# Substitutions in a nanobody directed at a *Mucilaginibacter* response regulatory domain

The target, a response regulatory domain-containing protein from *Mucilaginibacter*, has the sequence: MEPINILAIGTNTEILPVILRLLNNKPGWQATGASSLTEALAFGSDQKFDLVLIGGGIDNNETLIIKESFIGTPIAIHYGGGSGLLYAEVYQALNIMPE

The starting nanobody (VHH), which is the first baseline, has the sequence: EVQLQESGGGLVQAGGSLRLSCAASGSILSFDQFGWYRQAPGKQREVVAVILSSGDTLYVDSVKGRFTISRDNAKNTVYLQMNSLKPEDTAVYYCNVLFKSSGGRREWGKGTLVTVSS

Co-folded model of the target and the binder:
Amino acid sequence: MEPINILAIGTNTEILPVILRLLNNKPGWQATGASSLTEALAFGSDQKFDLVLIGGGIDNNETLIIKESFIGTPIAIHYGGGSGLLYAEVYQALNIMPE
Amino acid sequence: EVQLQESGGGLVQAGGSLRLSCAASGSILSFDQFGWYRQAPGKQREVVAVILSSGDTLYVDSVKGRFTISRDNAKNTVYLQMNSLKPEDTAVYYCNVLFKSSGGRREWGKGTLVTVSS
């Protein structure tokens, strides 16, 4: 089974590591964190992701740039809430059933 | 199929300037995203500058105010003007195209070496 590769983007240095831990706790998921737009673009140029998760500190204009740069990749936006909301947002964006 | 060909790399003294060019074959450049990336020995490849389909530009912080990306759609060519060069700018520079109409497919140039001596 190949892992689901997730790029999590967020500028909040306290929240991004928490998001990465939560995503990496799911079996078959692998999360890569980008703390800036330019870092996200560098990762996207080097590998293909199954999902881009936009987290805190990313404004509407930056979101449009991400959507253009990762065209063809599902986008989920997570502005807060508990781990259950985070996982639901990923499941919905990937169009897969939760366990 | 698109081929990208970089030129303009070389050896330059710190404080100097170079202009990189990336010529593309075909007619696919008018609305696709272009970028310059670089990779120094032993380091991950990093984005240097991107020009979006809107025409807006994005630069990594370390080059802001010194480098300028530009695009000539009639010539299917992208440029990187590099001023006030520093030894830390030494790397192989690659141009990259993202094809929006092809579901986000990317094409890369073979790279051009820039060496900045102190």

The site comprises two helical stretches of the target, Leu37 to Asp46 and Asn61 to Ser69, and the loop residue Ile71. The binder meets it with all three CDR loops and part of the framework. Residues are numbered sequentially along each chain, without an antibody numbering scheme. Every structure and binding outcome here comes from computation rather than experiment.

## Tyrosine in place of Thr57

Tyrosine in place of the binder's Thr57 leaves the predicted stability of the complex essentially unchanged. Neither side chain at this CDR2 position touches the target consistently, so the ring apparently has nothing to engage. The baseline keeps threonine.

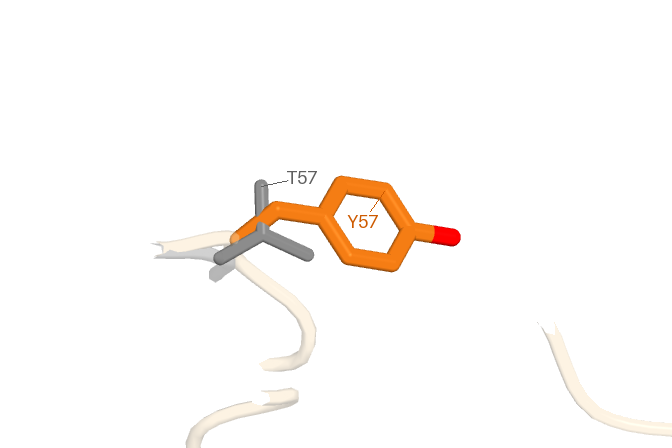
Tyrosine in place of Thr57, with no target residue near enough to draw; close-ups show old side chains in gray, new ones in orange and target residues in blue. In every panel, a dashed line is a polar contact in that particular model; the description keeps to bonds found in a majority of the models.

## Histidine in place of Ser53 and isoleucine in place of Gly104

Against the target, histidine in place of Ser53 with isoleucine in place of Gly104 makes for a much worse predicted binder. In the baseline, Ser53 of CDR2 hydrogen-bonds to the target's Glu68 through both backbone and side chain, while Gly104 of CDR3 grazes the target's Ile71. The variant cannot be placed reliably, and either substitution could be responsible.

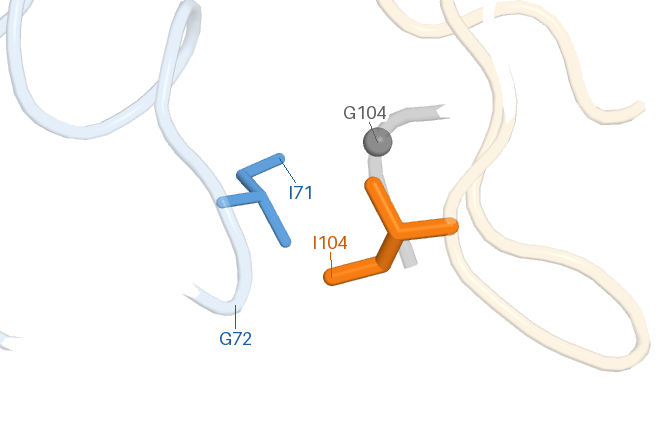
Isoleucine in place of Gly104, with target Ile71 and Gly72.

## Glutamine in place of Arg106

With glutamine in place of Arg106, the binder is predicted to bind far more weakly. The CDR3 arginine rests against the target's Ser45, whereas the variant has no dependable bound structure. Glutamine is polar but shorter and uncharged, so reach or charge may matter.

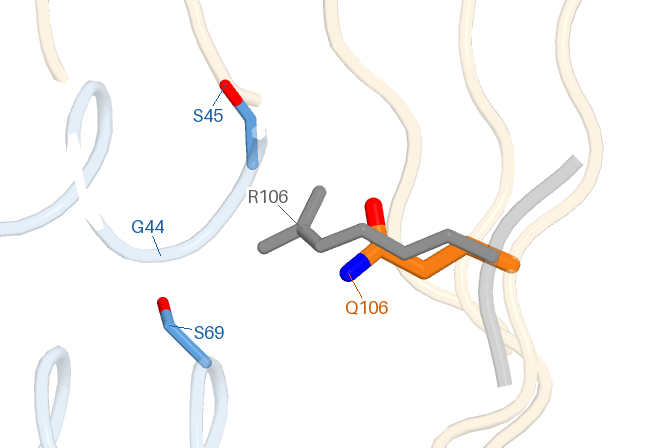
Glutamine in place of Arg106, with target Gly44, Ser45 and Ser69.

## Glutamate in place of Arg106

Glutamate in place of Arg106 yields a much looser modelled binder, again without a trustworthy orientation. It reverses the charge beside the target's Ser45, whose neighbour Asp46 is acidic. Repulsion may contribute, but it cannot account for the similar loss with neutral glutamine.

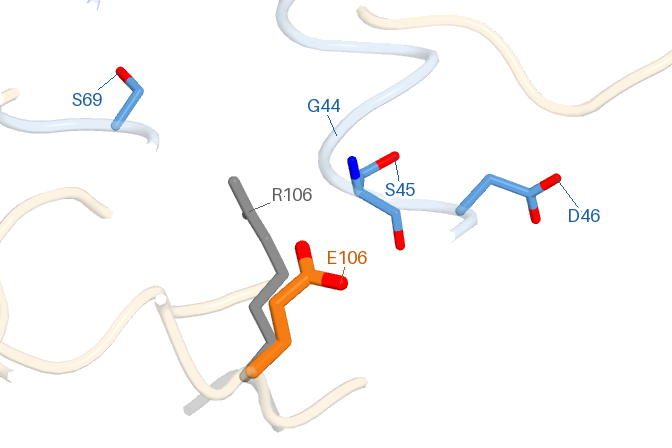
Glutamate in place of Arg106, overlaid on the baseline pose, with target Gly44, Ser45, Asp46 and Ser69.

## Leucine in place of Arg106

With leucine in place of Arg106, the binder's predicted hold is far weaker, and its placement is uncertain. If arginine merely supplied hydrocarbon surface to the target's Ser45, leucine might be an adequate replacement. The result suggests that it supplies something more.

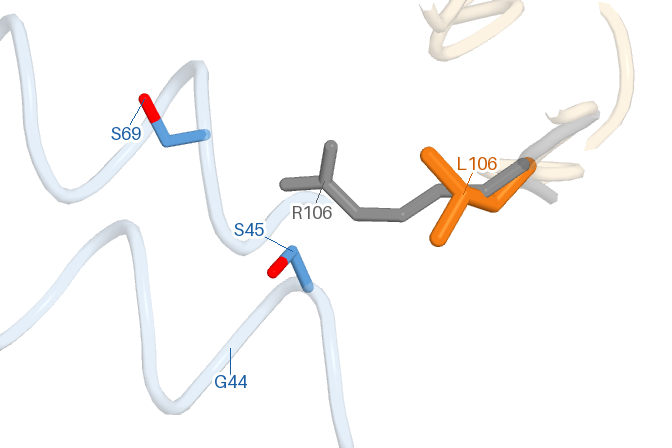
Leucine in place of Arg106, overlaid on the baseline pose, with target Gly44, Ser45 and Ser69.

## Glutamine in place of Gly104

Predicted affinity with glutamine in place of Gly104 is severely compromised, and no reliable complex emerges. Glycine's faint contact with the target's Ile71 does not explain so large a loss. CDR3 may need a backbone conformation that glycine adopts easily, or may lack room for a side chain here.

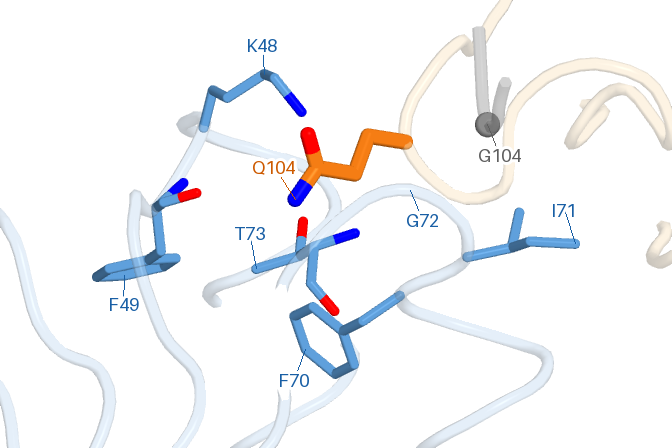
Glutamine in place of Gly104, overlaid on the baseline pose, with target Lys48, Phe49 and Phe70 to Thr73.

## Tyrosine in place of Leu52 and threonine in place of Gly103

Tyrosine in place of Leu52 with threonine in place of Gly103 greatly destabilizes the modelled complex. Leu52 of CDR2 lies against the target's Ile65 and Glu68, and Gly103 of CDR3 brushes its Ile71 and Gly72. The variant's position is unresolved. The ring may crowd the helix, or threonine may stiffen the loop, but the pair cannot distinguish these causes.

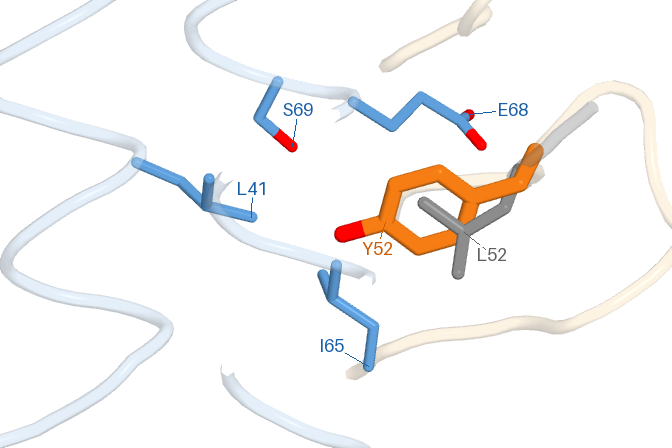
Tyrosine in place of Leu52, overlaid on the baseline pose, with target Leu41, Ile65, Glu68 and Ser69.

## Asparagine in place of Gly104

Asparagine in place of Gly104 makes for a far worse predicted binder, with no credible arrangement on the target. Asparagine is smaller than glutamine and often tolerates glycine-like turns, yet fares similarly. This strengthens the inference that the binder needs glycine itself beside the target's Ile71.

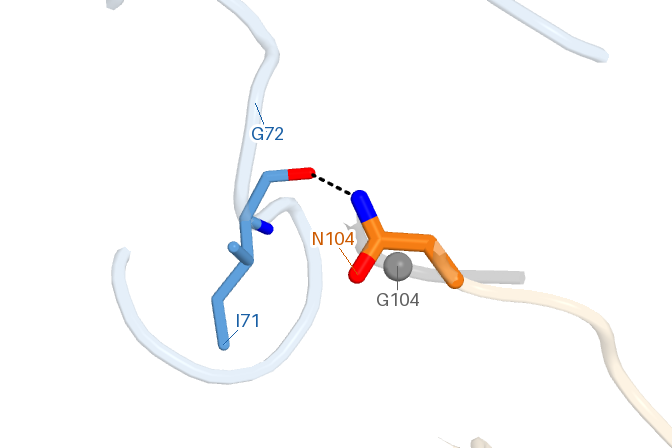
Asparagine in place of Gly104, with target Ile71 and Gly72.

## Serine in place of Arg106

With serine in place of Arg106, the binder is expected to bind much more weakly. Arginine's contact with the target's Ser45 gives way to an ill-defined complex. Because serine is small, crowding is an unlikely common explanation for the losses at this position.

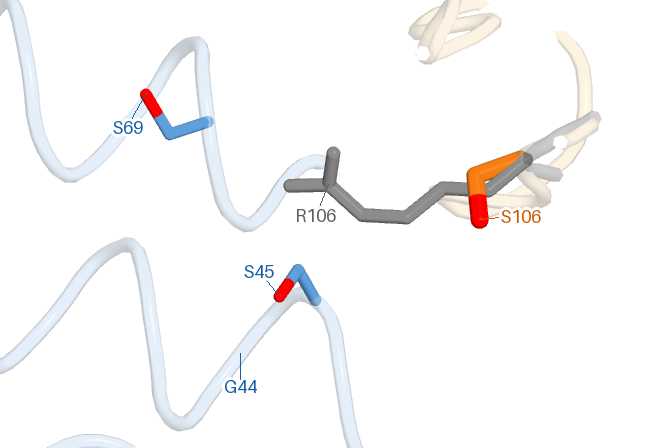
Serine in place of Arg106, overlaid on the baseline pose, with target Gly44, Ser45 and Ser69.

## Tryptophan in place of Arg106

Tryptophan in place of Arg106 yields a far looser predicted binder that also lacks a reliable placement, so bulk does not compensate. All the replacements remove a long, positively charged side chain. That may be what matters, although the contact with the target's Ser45 alone does not explain such sensitivity.

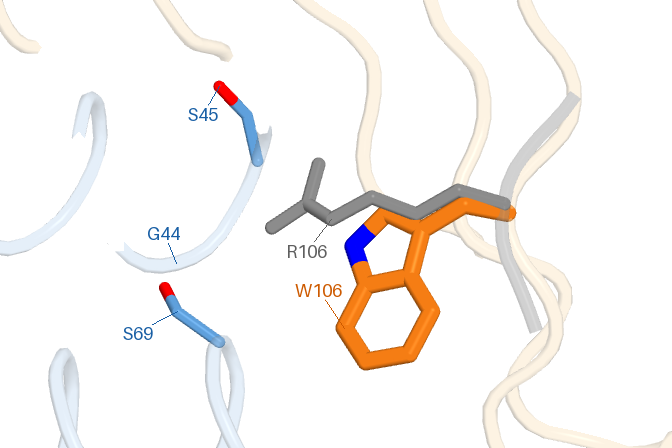
Tryptophan in place of Arg106, overlaid on the baseline pose, with target Gly44, Ser45 and Ser69.

## Asparagine in place of Asp32

With asparagine in place of Asp32, the binder's computed hold is stronger. Neither residue at this CDR1 position makes a lasting target contact, so the contacts offer no explanation. Removing a negative charge may ease the approach to a site that carries the acidic Glu68. This variant becomes the baseline.

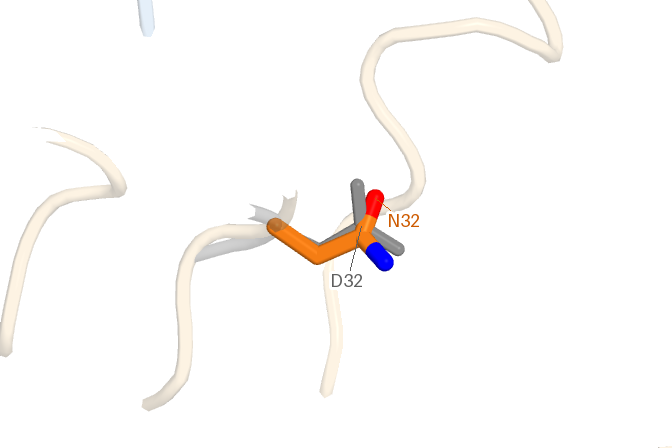
Asparagine in place of Asp32, with no target residue near enough to draw.

## Isoleucine in place of Asp56

Predicted affinity with isoleucine in place of Asp56 is improved. The CDR2 aspartate has no persistent partner, whereas isoleucine packs against the target's Ile65, which the binder's Leu58 now reaches too. Burying this nonpolar helix surface plausibly explains the gain, perhaps helped by removal of another negative charge. The substitution joins Asn32 in the baseline.

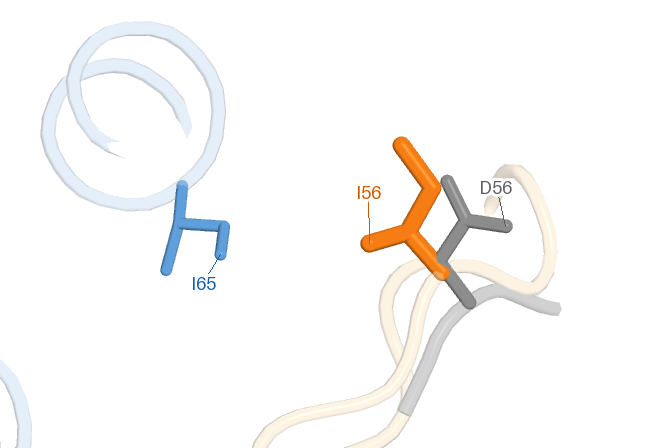
Isoleucine in place of Asp56, with target Ile65.

## Histidine in place of Ser53

Histidine in place of Ser53, now on its own, destabilizes the predicted complex. The backbone hydrogen bond to the target's Glu68 survives, but the side-chain bond is reduced to packing. The binder's Gln33 also loses its hydrogen bond to Glu68, and its Lys100 loses both packing and a salt bridge there. A small hydroxyl seems to let these groups share the carboxylate in a way the ring does not. Serine is retained.

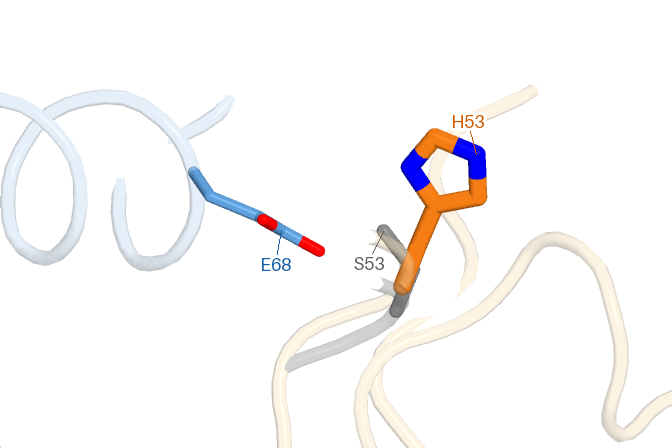
Histidine in place of Ser53, with target Glu68.

## Asparagine in place of Gly103

Asparagine in place of Gly103 makes for a binder predicted to be about equal to the baseline. Glycine skims the target's Lys48 and Ile71, and asparagine just as lightly touches Ile71 and Gly72. This CDR3 position appears more tolerant than its neighbour Gly104, but the substitution is not carried forward.

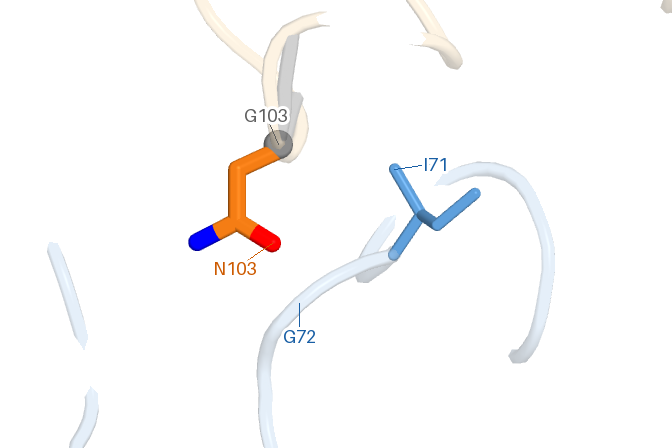
Asparagine in place of Gly103, with target Ile71 and Gly72.

## Isoleucine in place of Leu52 and phenylalanine in place of Leu58

With isoleucine in place of Leu52 and phenylalanine in place of Leu58, the binder is predicted to bind more strongly. Ile52 keeps the target's Ile65 and Glu68 and adds Leu64. Phe58 keeps the target's Leu37 and Thr38 and exchanges Ile65 for Leu41, while the binder's Ile56 extends to Asn61 and Leu64.

In the framework, Arg45 loses its hydrogen bond to the backbone of target Ser45, and Val47 loses contact with target Ala42. Broader hydrophobic coverage by CDR2 appears to outweigh these losses, though neither substitution can be credited alone. Both enter the baseline.

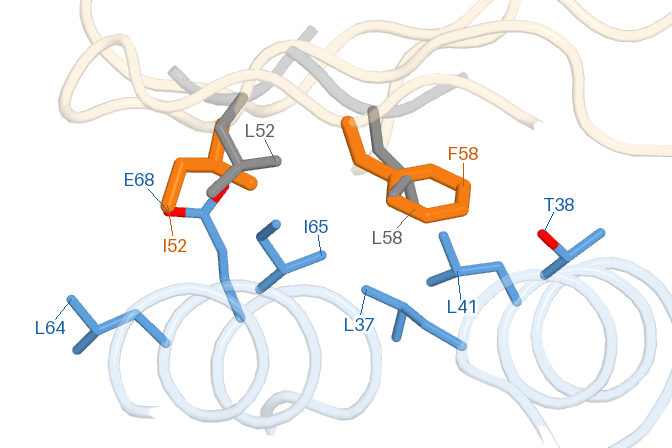
Isoleucine in place of Leu52 and phenylalanine in place of Leu58, with target Leu37, Thr38, Leu41, Leu64, Ile65 and Glu68.

## Glycine in place of Gln33 and histidine in place of Leu98

Glycine in place of Gln33 with histidine in place of Leu98 yields a looser modelled binder. Gln33 of CDR1 hydrogen-bonds to the target's Glu68 and Ser69, whereas glycine only grazes Glu68. In CDR3, histidine meets the target's Ser69 as leucine does. The binder's Lys100 loses its packing and salt bridge with Glu68, and its Val60 leaves target Thr38. The depleted polar network is a plausible cause, and the pair is set aside.

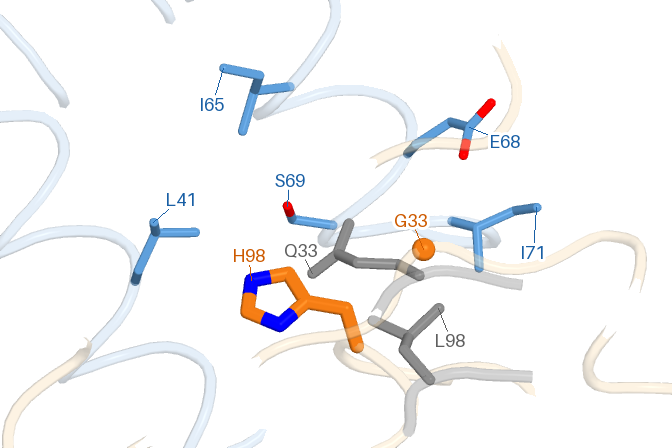
Glycine in place of Gln33 and histidine in place of Leu98, with target Leu41, Ile65, Glu68, Ser69 and Ile71.

## Glycine in place of Gln33

With only glycine in place of Gln33, the binder's predicted hold is weaker. Glycine makes a backbone hydrogen bond to the target's Glu68, but the bond to Ser69 disappears and the binder shifts. Its Tyr37, Val60 and Lys100 no longer pack against the target's Ser45, Thr38 and Glu68, respectively. The glutamine side chain therefore seems to help position the whole interface, and the baseline keeps it.

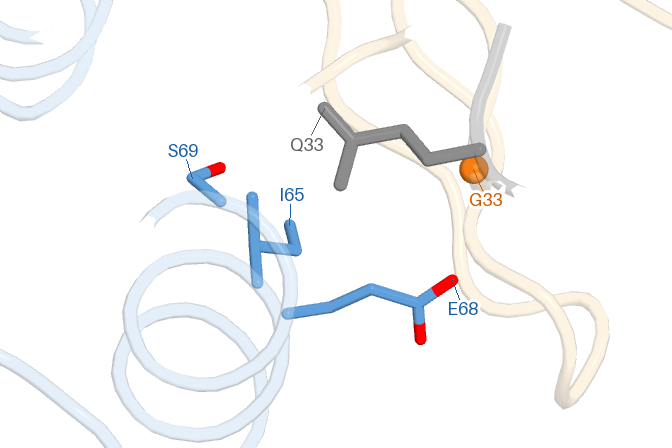
Glycine in place of Gln33, with target Ile65, Glu68 and Ser69.

## Histidine in place of both Leu98 and Phe99

Predicted affinity with histidine in place of both Leu98 and Phe99 is severely compromised. His98 still meets the target's Ser69, and His99 lightly touches its Ile71, where phenylalanine has no regular contact. The binder's Asn32 and Phe58 gain packing against target Glu68 and Ile65, respectively. However, its Gln33 loses the hydrogen bond to Glu68, Lys100 stops packing there, and Val60 leaves target Thr38. Replacing these hydrophobic residues may disturb CDR3 itself, but their separate effects are unknown.

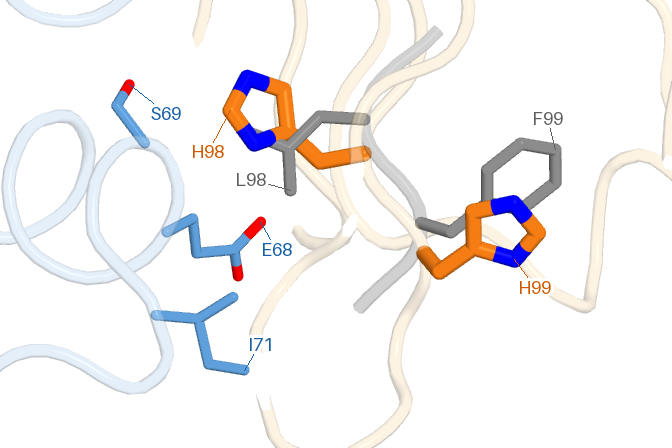
Histidine in place of both Leu98 and Phe99, with target Glu68, Ser69 and Ile71.

## The resulting design

The best design carries asparagine in place of Asp32, isoleucine in place of both Leu52 and Asp56, and phenylalanine in place of Leu58. It is predicted to bind far better than the starting nanobody, with a confidently modelled interface.

Its sequence is: EVQLQESGGGLVQAGGSLRLSCAASGSILSFNQFGWYRQAPGKQREVVAVIISSGITFYVDSVKGRFTISRDNAKNTVYLQMNSLKPEDTAVYYCNVLFKSSGGRREWGKGTLVTVSS

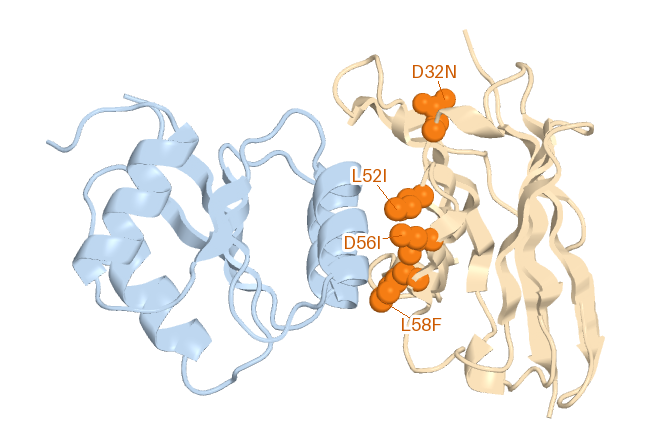
The final complex, with the target in pale blue, the binder in pale orange and side chains that differ from the start as orange spheres.

## What the target wants from a binder

The predictions favor hydrophobic coverage of the helices. The binder's Ile52 and Ile56 cover the target's Leu64 and Ile65, while its Phe58, Val47 and Val60 share the patch formed by Leu37, Thr38 and Leu41.

They also favor a polar network around the target's Glu68, built from the binder's Gln33 amide, small Ser53 hydroxyl and positively charged Lys100. Gln33 and Leu98 also engage target Ser69. Near the other helix's end, the binder's Arg45 forms a salt bridge with target Asp46, and its Tyr37, Arg106 and Trp108 lie against target Ser45.

The predictions argue against replacing the binder's Arg106 or Gly104, removing the Gln33 side chain, placing histidine at 53, or placing it at 98 and 99 together. They prefer the neutral Asn32 and the hydrophobic Ile56 to the original aspartates.